Side-chain swaps in a minibinder against an oomycete SET domain-containing protein

The target is a SET domain-containing protein from Oomycota.

Target sequence: MSSSVEGVVTTTGSDGARAVQDGVEMRPSLIPGAGMGLFATRAHKRGDVVCEYVGTIFPNKVAWKRTDKAYLMKLGEGKYVDALEHPEVLARYINDCRRRAEYNVVFDKRPSEDRALVIALRDIGVDEELYVDYGRFYWIAYNLLHPEHPVR

Starting binder sequence: MTNFERFKKLSPERQQEVKEKMLQFLKKDMQPGLNYSPENEQKIKKKLSEKEVFEMVLTEILAPQ

Predicted starting complex, target first:
């Protein structure tokens, strides 16, 4: 626990089911240049909870001042969850492929539970990469701030 | 490098483009403590050059929806 400031990692144990992350694993992404991605290791049916996005909970004003926002997610109710210092949280590796037909998960935000659930939008097969829509304004802002290497 | 530092390195024309896109975000879905209205649009646009306001709005944009 050295060097960590504070953290609330809400990991559901084996309570009533397998651990939330037991049907996924990190592998090199199929998206060129995206580094690591998250892949299904078993089938998931539409509507299943595939995994969960947890980490350090910050109130709005603290989150706004953070320098590195790469793993910061707004939960609502004045809260953000940040997985920057939580590489064990596999949901942080879910990429946006920017192809609407290929998105297969969505975040279901649960601010009162200090997490977001990753929900299957459709049936997902073994070895499929998970893709989520980060939102239209995300990539617009990213490209404006990185004009030499925009993501189209 | 922070995103505000990236913003400050852009040309003035590019900086205006960033602020216009941030305003489009504020008009459409979000009021991140600024209470956007057509009446205060120019005041907010000026404030978007301030580090704290820029980072507040940008954090809202960069959080996955």
């Amino acid at each position: 626990m050295s060097s960590s400031v504070e953290g609330v990692v809400t990991t559901t144990g084996s309570d009533g089911a397998r651990a939330v992350q037991d049907g996924v694993e990190m592998r090199p992404s199929l998206i060129p240049g995206a580094g690591m991605g998250l892949f299904a290791t078993r089938a998931h049916k539409r509507g299943d909870v595939v995994c969960e996005y947890v980490g350090t909970i910050f109130p709005n004003k603290v989150a706004w001042k953070r320098t590195d926002k790469a793993y910061l997610m707004k939960l609502g109710e004045g809260k953000y969850v940040d997985a920057l210092e939580h590489p064990e949280v596999l949901a942080r590796y879910i990429n946006d492929c920017r192809r609407r037909a290929e998105y297969n998960v969505v975040f279901d935000k649960r601010p009162s539970e200090d997490r977001a659930l990753v929900i299957a939008l459709r049936d997902i097969g073994v070895d499929e990469e998970l893709y989520v829509d980060y939102g239209r304004f995300y990539w617009i802002a990213y490209n404006l701030l990185h004009p030499e290497h925009p993501v189209r | 490098m922070t995103n505000f530092e990236r913003f400050k390195k852009l040309s003035p024309e590019r900086q205006q483009e960033v602020k216009e896109k941030m305003l489009q975000f504020l008009k459409k879905d979000m009021q991140p403590g600024l209470n956007y209205s057509p009446e205060n649009e120019q005041k907010i646009k000026k404030k978007l050059s301030e580090k704290e306001v820029f980072e507040m709005v940008l954090t809202e944009i960069l959080a996955p929806q």

All structures and changes in binding described here are computed predictions, and none has been measured.

Round 1 makes the swap Pro32→Val in a binder loop. The parent sequence, at this point the starting design, has no reliably modelled position on the target, so none of its residues can be assigned contacts. What the swap does to predicted binding is leave it about as it is. The variant cannot be placed either and is not kept.

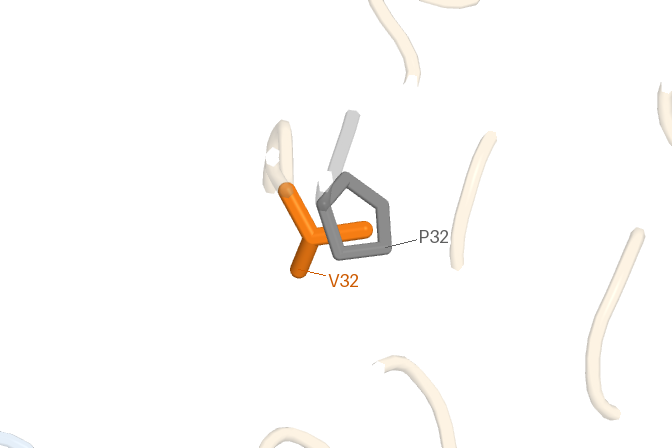
Binder swap Pro32→Val, with no target residue near enough to draw; close-ups show the old side chain in gray, the new one in orange and target residues in blue. Here and below, any dashes link polar atoms that lie close in one sampled model; the text counts only contacts that most of the models share.

Round 2 tries Phe25→Leu + Ala63→Leu, in the binder's second helix and C-terminal loop, both without known partners. Think of the pair as roughly neutral for predicted binding. The placement stays uncertain, and the parent sequence is retained.

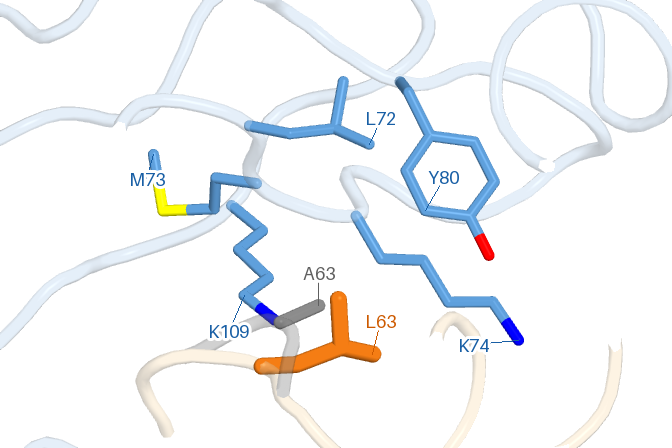
Binder swap Ala63→Leu, with target Leu72, Met73, Lys74, Tyr80 and Lys109.

Round 3, Phe25→Asn + Glu55→Ser, puts small polar groups in place of an aromatic ring in the binder's second helix and an acid in its fourth. One would expect this variant to bind more weakly than the parent sequence. Losing either nonpolar surface or charge could be responsible, but there is no dependable structure to consult.

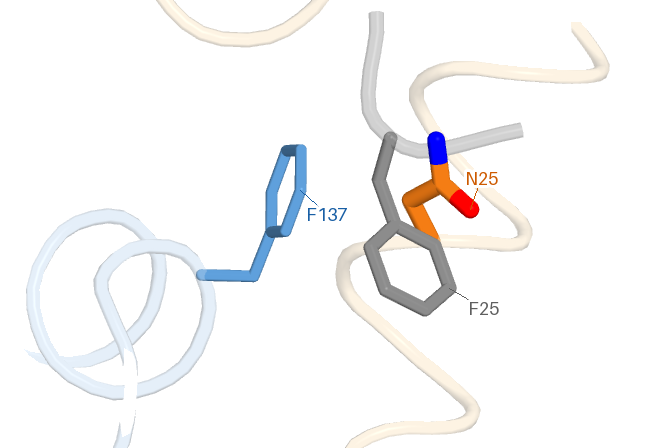
Binder swap Phe25→Asn, with target Phe137.

Round 4, Asn3→Lys + Phe25→Ile, adds a positive charge to the binder's first helix and a branched side chain to its second. The predicted effect is to leave binding much as it was. Contacts remain undefined, although the results so far hint that binder position 25 accepts nonpolar replacements more readily than a polar one.

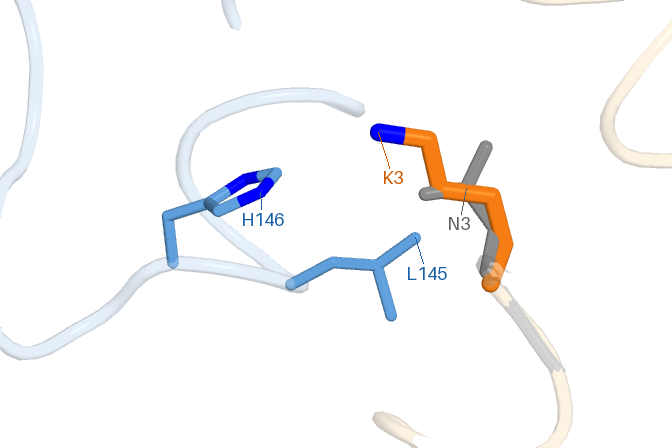
Binder swap Asn3→Lys, with target Leu145 and His146.

Round 5, Met56→Ser + Ala63→Tyr, shrinks a side chain in the binder's fourth helix and enlarges one in the following loop. The pair is best regarded as a downgrade to predicted binding. Without a trustworthy arrangement of the two chains, neither swap can be singled out.

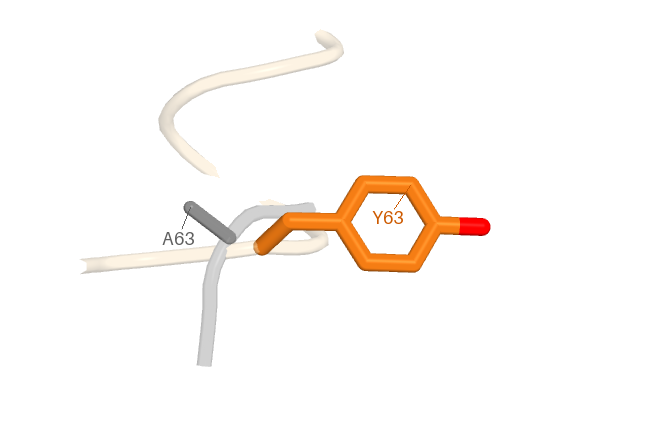
Binder swap Ala63→Tyr, with the old binder laid onto the new pose and no target residue close enough to draw.

Round 6, Met56→Val + Ile61→Val, shortens two nonpolar side chains in the binder's fourth helix. This variant is expected to hold the target more weakly than the parent sequence does. Its contacts are uncertain, but since both positions stay nonpolar, reduced reach or valine's poor fit to helices may be the cause.

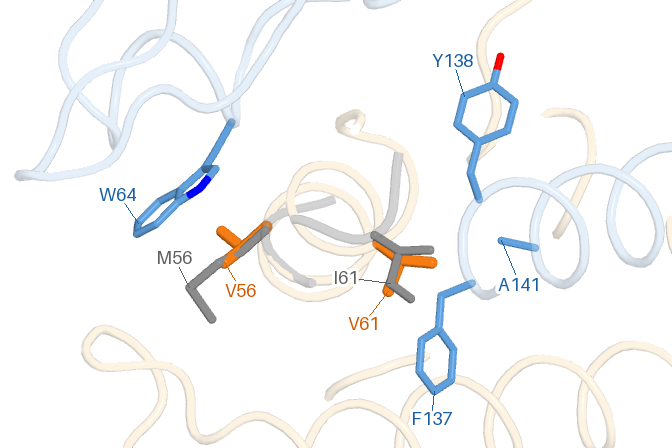
Binder swaps Met56→Val + Ile61→Val, with target Trp64, Phe137, Tyr138 and Ala141.

Round 7, Met56→Glu + Pro64→Lys, introduces charges in the binder's fourth helix and terminal loop. What these swaps do to modelled binding is weaken it. No firm contacts explain this, though both remove nonpolar character and the second also frees a constrained backbone.

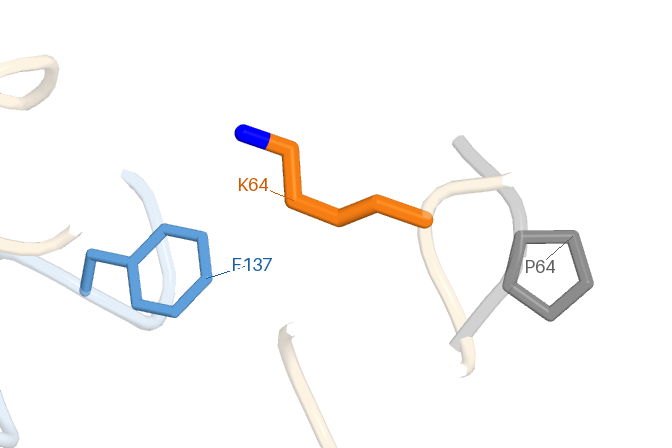
Binder swap Pro64→Lys, with target Phe137 and the old binder laid onto the new pose.

Round 8 tests Met56→Asn alone, the methionine still having no assignable partner. Think of this swap as a predicted downgrade. The complex remains ill defined, but the isolated change suggests that a short polar residue suits binder position 56 less well than methionine, and that losing methionine contributed to the previous three results.

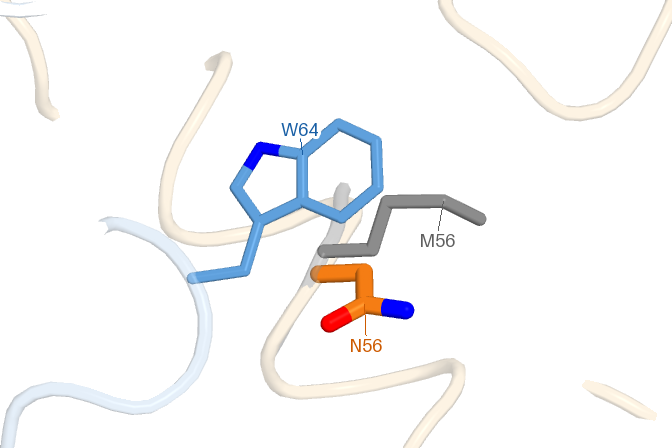
Binder swap Met56→Asn, with target Trp64.

Round 9, Glu55→Lys + Glu60→Lys, reverses two charges on the binder's fourth helix. One would expect weaker binding than with the parent sequence. This helix may face positive groups on the target, although the variant is not located well enough to show it.

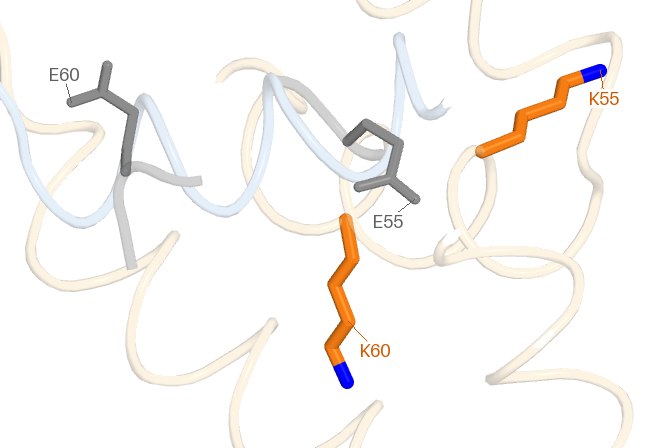
Binder swaps Glu55→Lys + Glu60→Lys, with the old binder laid onto the new pose and no target residue within drawing range.

Round 10, Glu60→Gln, neutralizes one of those acids while preserving its size. The swap leaves predicted binding about where it was. Binder Gln60 does form a modelled hydrogen bond to target Lys74, but this brings no clear advantage, and the starting design remains the parent sequence.

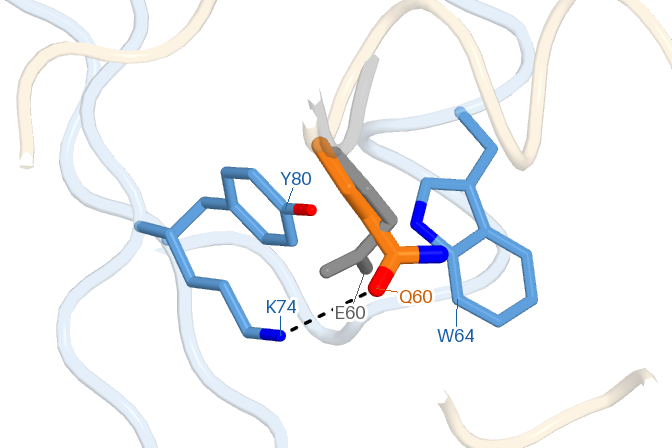
Binder swap Glu60→Gln, with target Trp64, Lys74 and Tyr80.

Round 11, Lys21→Leu, replaces a charged residue of the binder's second helix, again one without defined contacts. Think of it as a large upgrade to predicted binding. Leu21 nestles against Phe137, Ile140, Ala141 and Leu144, a nonpolar face of a target helix. Burying a lysine there would probably be costly, whereas leucine can shield the patch from water. This variant becomes the parent sequence.

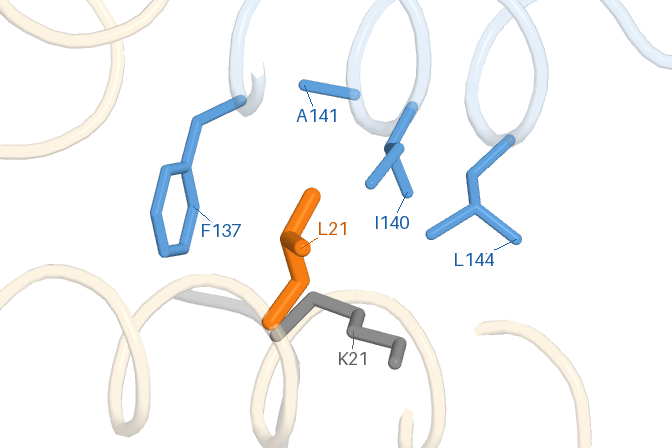
Binder swap Lys21→Leu, with target Phe137, Ile140, Ala141 and Leu144.

Round 12 tries Gln31→Pro + Met56→Gln. In the parent sequence, loop residue Gln31 has no persistent partner, while Met56 rests on target Trp64. One would expect the variant to bind far more weakly. Binder Pro31 likewise makes no lasting contact, and Gln56 still meets the tryptophan, so the contacts alone do not explain the drop. A stiffer loop or a polar amide against the indole ring might contribute.

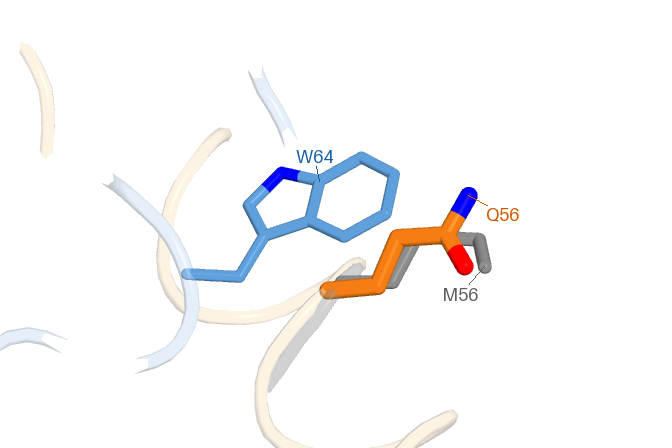
Binder swap Met56→Gln, with target Trp64.

Round 13, Met56→Glu + Ala63→Trp, alters binder residues that touch target Trp64 and Met73, respectively. What the pair does to predicted binding is weaken it greatly. Both contacts persist, and binder Trp63 also lies against target Leu72 and hydrogen-bonds to its backbone, while binder Glu60 gains a hydrogen bond to target Tyr80. However, binder Leu21 loses target Leu144, binder Pro64 loses target Met73, and the backbone hydrogen bond between binder Gln65 and target Lys109 disappears. The bulky ring may displace the binder, and a charge beside target Trp64 may add to the cost.

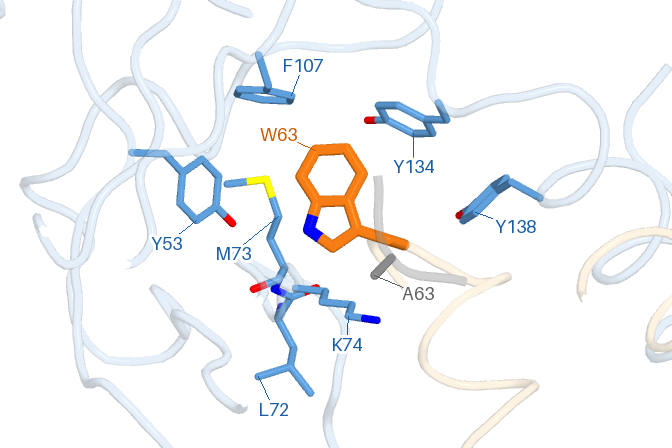
Binder swap Ala63→Trp, with target residues including Leu72, Met73, Lys74, Phe107 and Tyr134.

Round 14 applies Met56→Gln by itself, changing the methionine that lies on target Trp64. It amounts to a large downgrade in predicted binding. The binder can no longer be placed with confidence, which suggests that methionine's nonpolar contact helps seat this parent sequence. The glutamine would thus be enough to account for round 12.

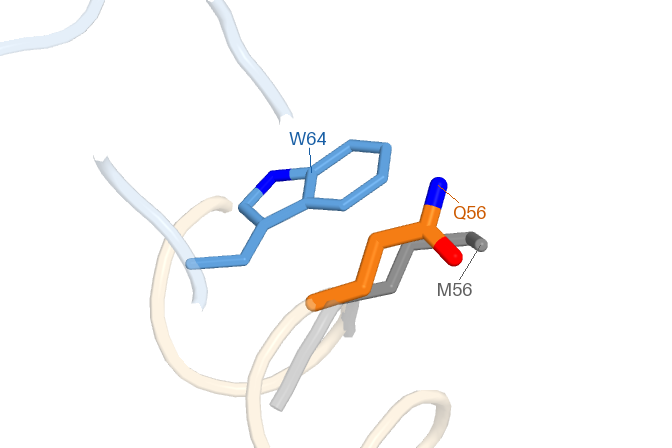
Binder swap Met56→Gln, with target Trp64 and the variant laid onto the earlier design's pose.

Round 15 combines Met56→Gln + Leu58→Met, at binder residues touching target Trp64 and Leu145, respectively. One would expect this variant to bind more tightly than the parent sequence. Each new side chain keeps the old partner, and binder Arg6 gains a hydrogen bond to target His146. Met58 is the only difference from round 14, so it makes the difference when Gln56 is present, though its effect alone is untested. Its flexibility may let the helices settle differently, but the contacts scarcely explain such a reversal. Both swaps are carried forward.

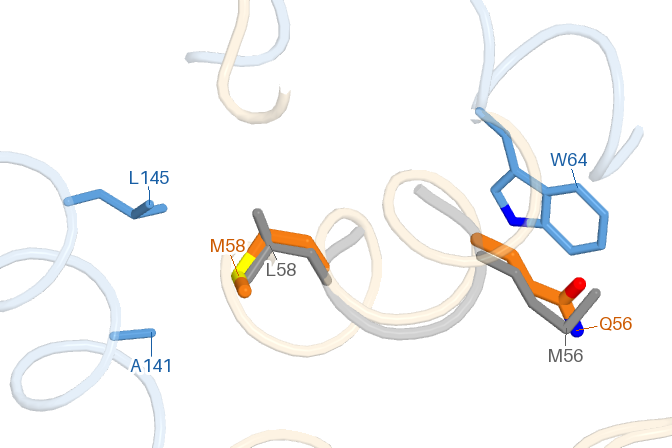
Binder swaps Met56→Gln + Leu58→Met, with target Trp64, Ala141 and Leu145.

Round 16 tries Leu10→Tyr + Met58→Leu. Binder Leu10, in a loop, touches target Pro147, and binder Met58 touches target Leu145. The computed effect is to weaken binding sharply. Both contacts survive, and Tyr10 also reaches target Leu145 and hydrogen-bonds to its backbone. Binder Arg14, Glu60 and Ala63 gain interactions with target Pro147, Tyr80 and Lys74, respectively. Meanwhile, binder Arg6 loses its hydrogen bond to target His146, and binder Leu62 and Gln65 lose their packing against target Ala141 and Tyr134. Restoring the Gln56 and Leu58 combination of round 14 is a likely cause, although the tyrosine may share the blame.

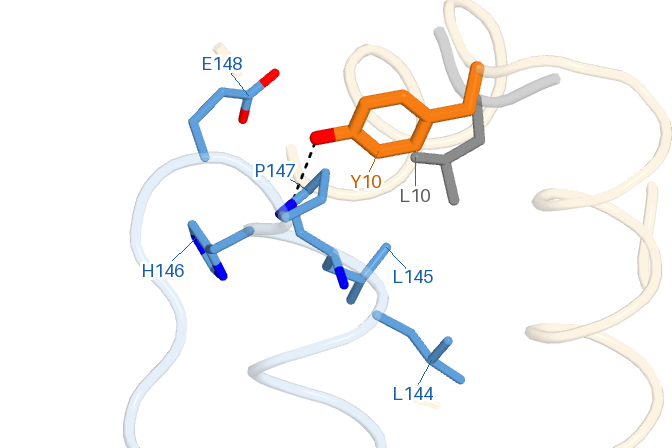
Binder swap Leu10→Tyr, with target Leu144, Leu145, His146, Pro147 and Glu148.

Round 17, Asp29→Glu, lengthens an acidic binder loop residue that has no regular contact with the target. Think of it as essentially neutral for predicted binding. Glu29 finds no stable partner either, as seems reasonable for a conservative change outside the interface, and the parent sequence stands.

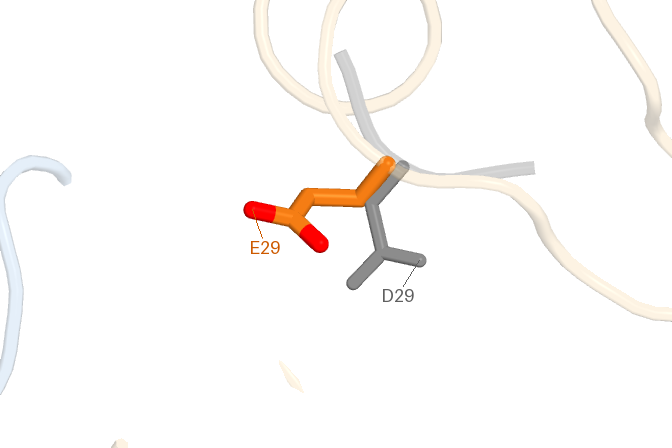
Binder swap Asp29→Glu, with no target residue near enough to show.

Round 18 makes Leu21→Phe + Lys28→Leu in the binder's second helix. Leu21 covers target Phe137, Ile140, Ala141 and Leu144, while Lys28 sits near the similarly charged target Arg136. The variant is expected to bind more weakly than the parent sequence. Phe21 keeps the same partners and Leu28 reaches target Phe137, but binder Arg6, Glu17 and Gln24 lose touch with target Leu145, Leu144 and Phe137, respectively. The larger ring may prop the helices apart, outweighing any relief of repulsion, although neither swap is tested separately.

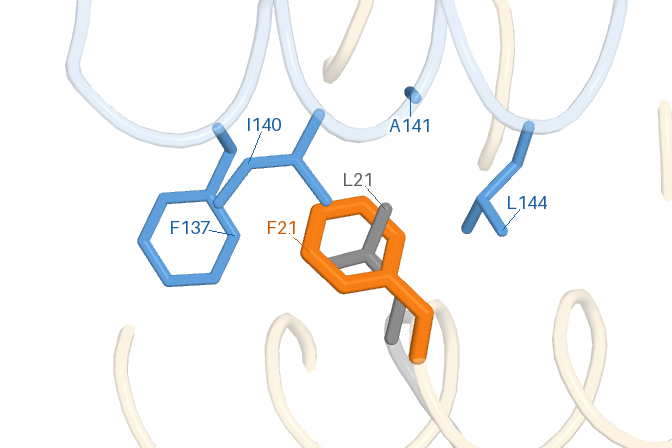
Binder swap Leu21→Phe, with target Phe137, Ile140, Ala141 and Leu144.

Round 19 tries Thr59→Leu + Ala63→Glu. Binder Thr59, in the fourth helix, fits among target Trp64, Lys69 and Tyr80 and hydrogen-bonds to the lysine, while binder Ala63 touches target Met73. What these swaps do to predicted binding is weaken it severely. The variant has no dependable position on the target. Loss of the threonine hydroxyl, crowding by leucine or a charge beside the target methionine could each play a part.

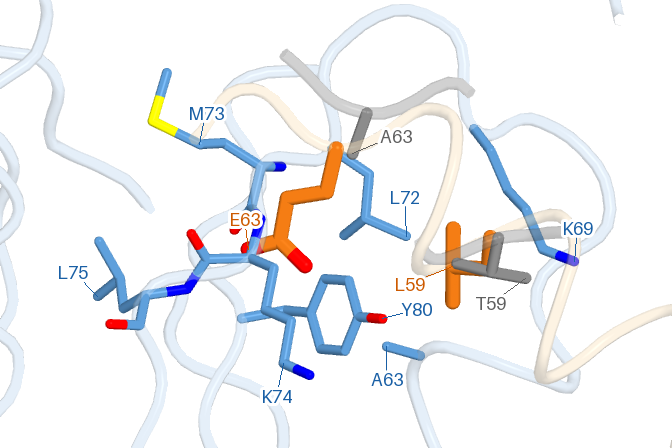
Binder swaps Thr59→Leu + Ala63→Glu, with the variant laid onto the earlier design's pose and target residues including Lys69, Met73, Lys74 and Tyr80.

The best design overall is that of round 15, carrying Lys21→Leu + Met56→Gln + Leu58→Met. It is predicted to bind far better than the starting design, and its interface is modelled with confidence.

Final binder sequence: MTNFERFKKLSPERQQEVKELMLQFLKKDMQPGLNYSPENEQKIKKKLSEKEVFEQVMTEILAPQ

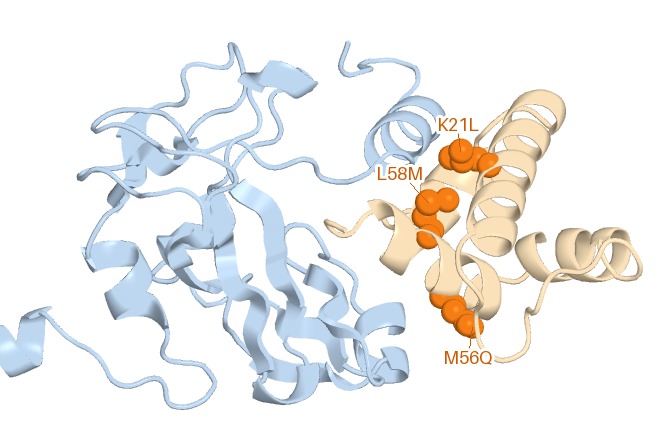
The final complex, with the target in pale blue, the binder in pale orange and side chains that differ from the start as orange spheres.

The predictions favor, above all, nonpolar cover for the target helix running from Phe137 to Leu145. Leucine at binder position 21 has the clearest support. Binder Phe25 and Ile61 join it at target Phe137, binder Leu62 meets target Tyr138, Ala141 and Tyr142, and binder Met58 covers target Leu145. Just beyond that helix, binder Arg6 hydrogen-bonds to target His146 and binder Leu10 rests on target Pro147.

The favored fourth helix also offers polar partners to the target's lysines. Binder Glu55 and Glu60 form salt bridges with target Lys69 and Lys74, respectively, although glutamine at position 60 is tolerated in the starting design, and binder Thr59 adds a hydrogen bond to target Lys69. Against target Trp64, the predictions favor methionine at binder position 56, or glutamine when Met58 accompanies it. In the binder's tail, compact Ala63 and Pro64 lie on target Met73, and Gln65 makes backbone hydrogen bonds with target Lys109 and Tyr134.

The predictions disfavor lysine at binder position 21 and a polar residue at 56 alongside Leu58. On the less certain evidence of paired swaps, they also disfavor phenylalanine at 21, asparagine at 25, lysines at 55 and 60, leucine at 59, and aromatic or acidic residues at 63. Added contacts are no guarantee of better predicted binding, since the variants that gain them through a large aromatic side chain also give up contacts elsewhere.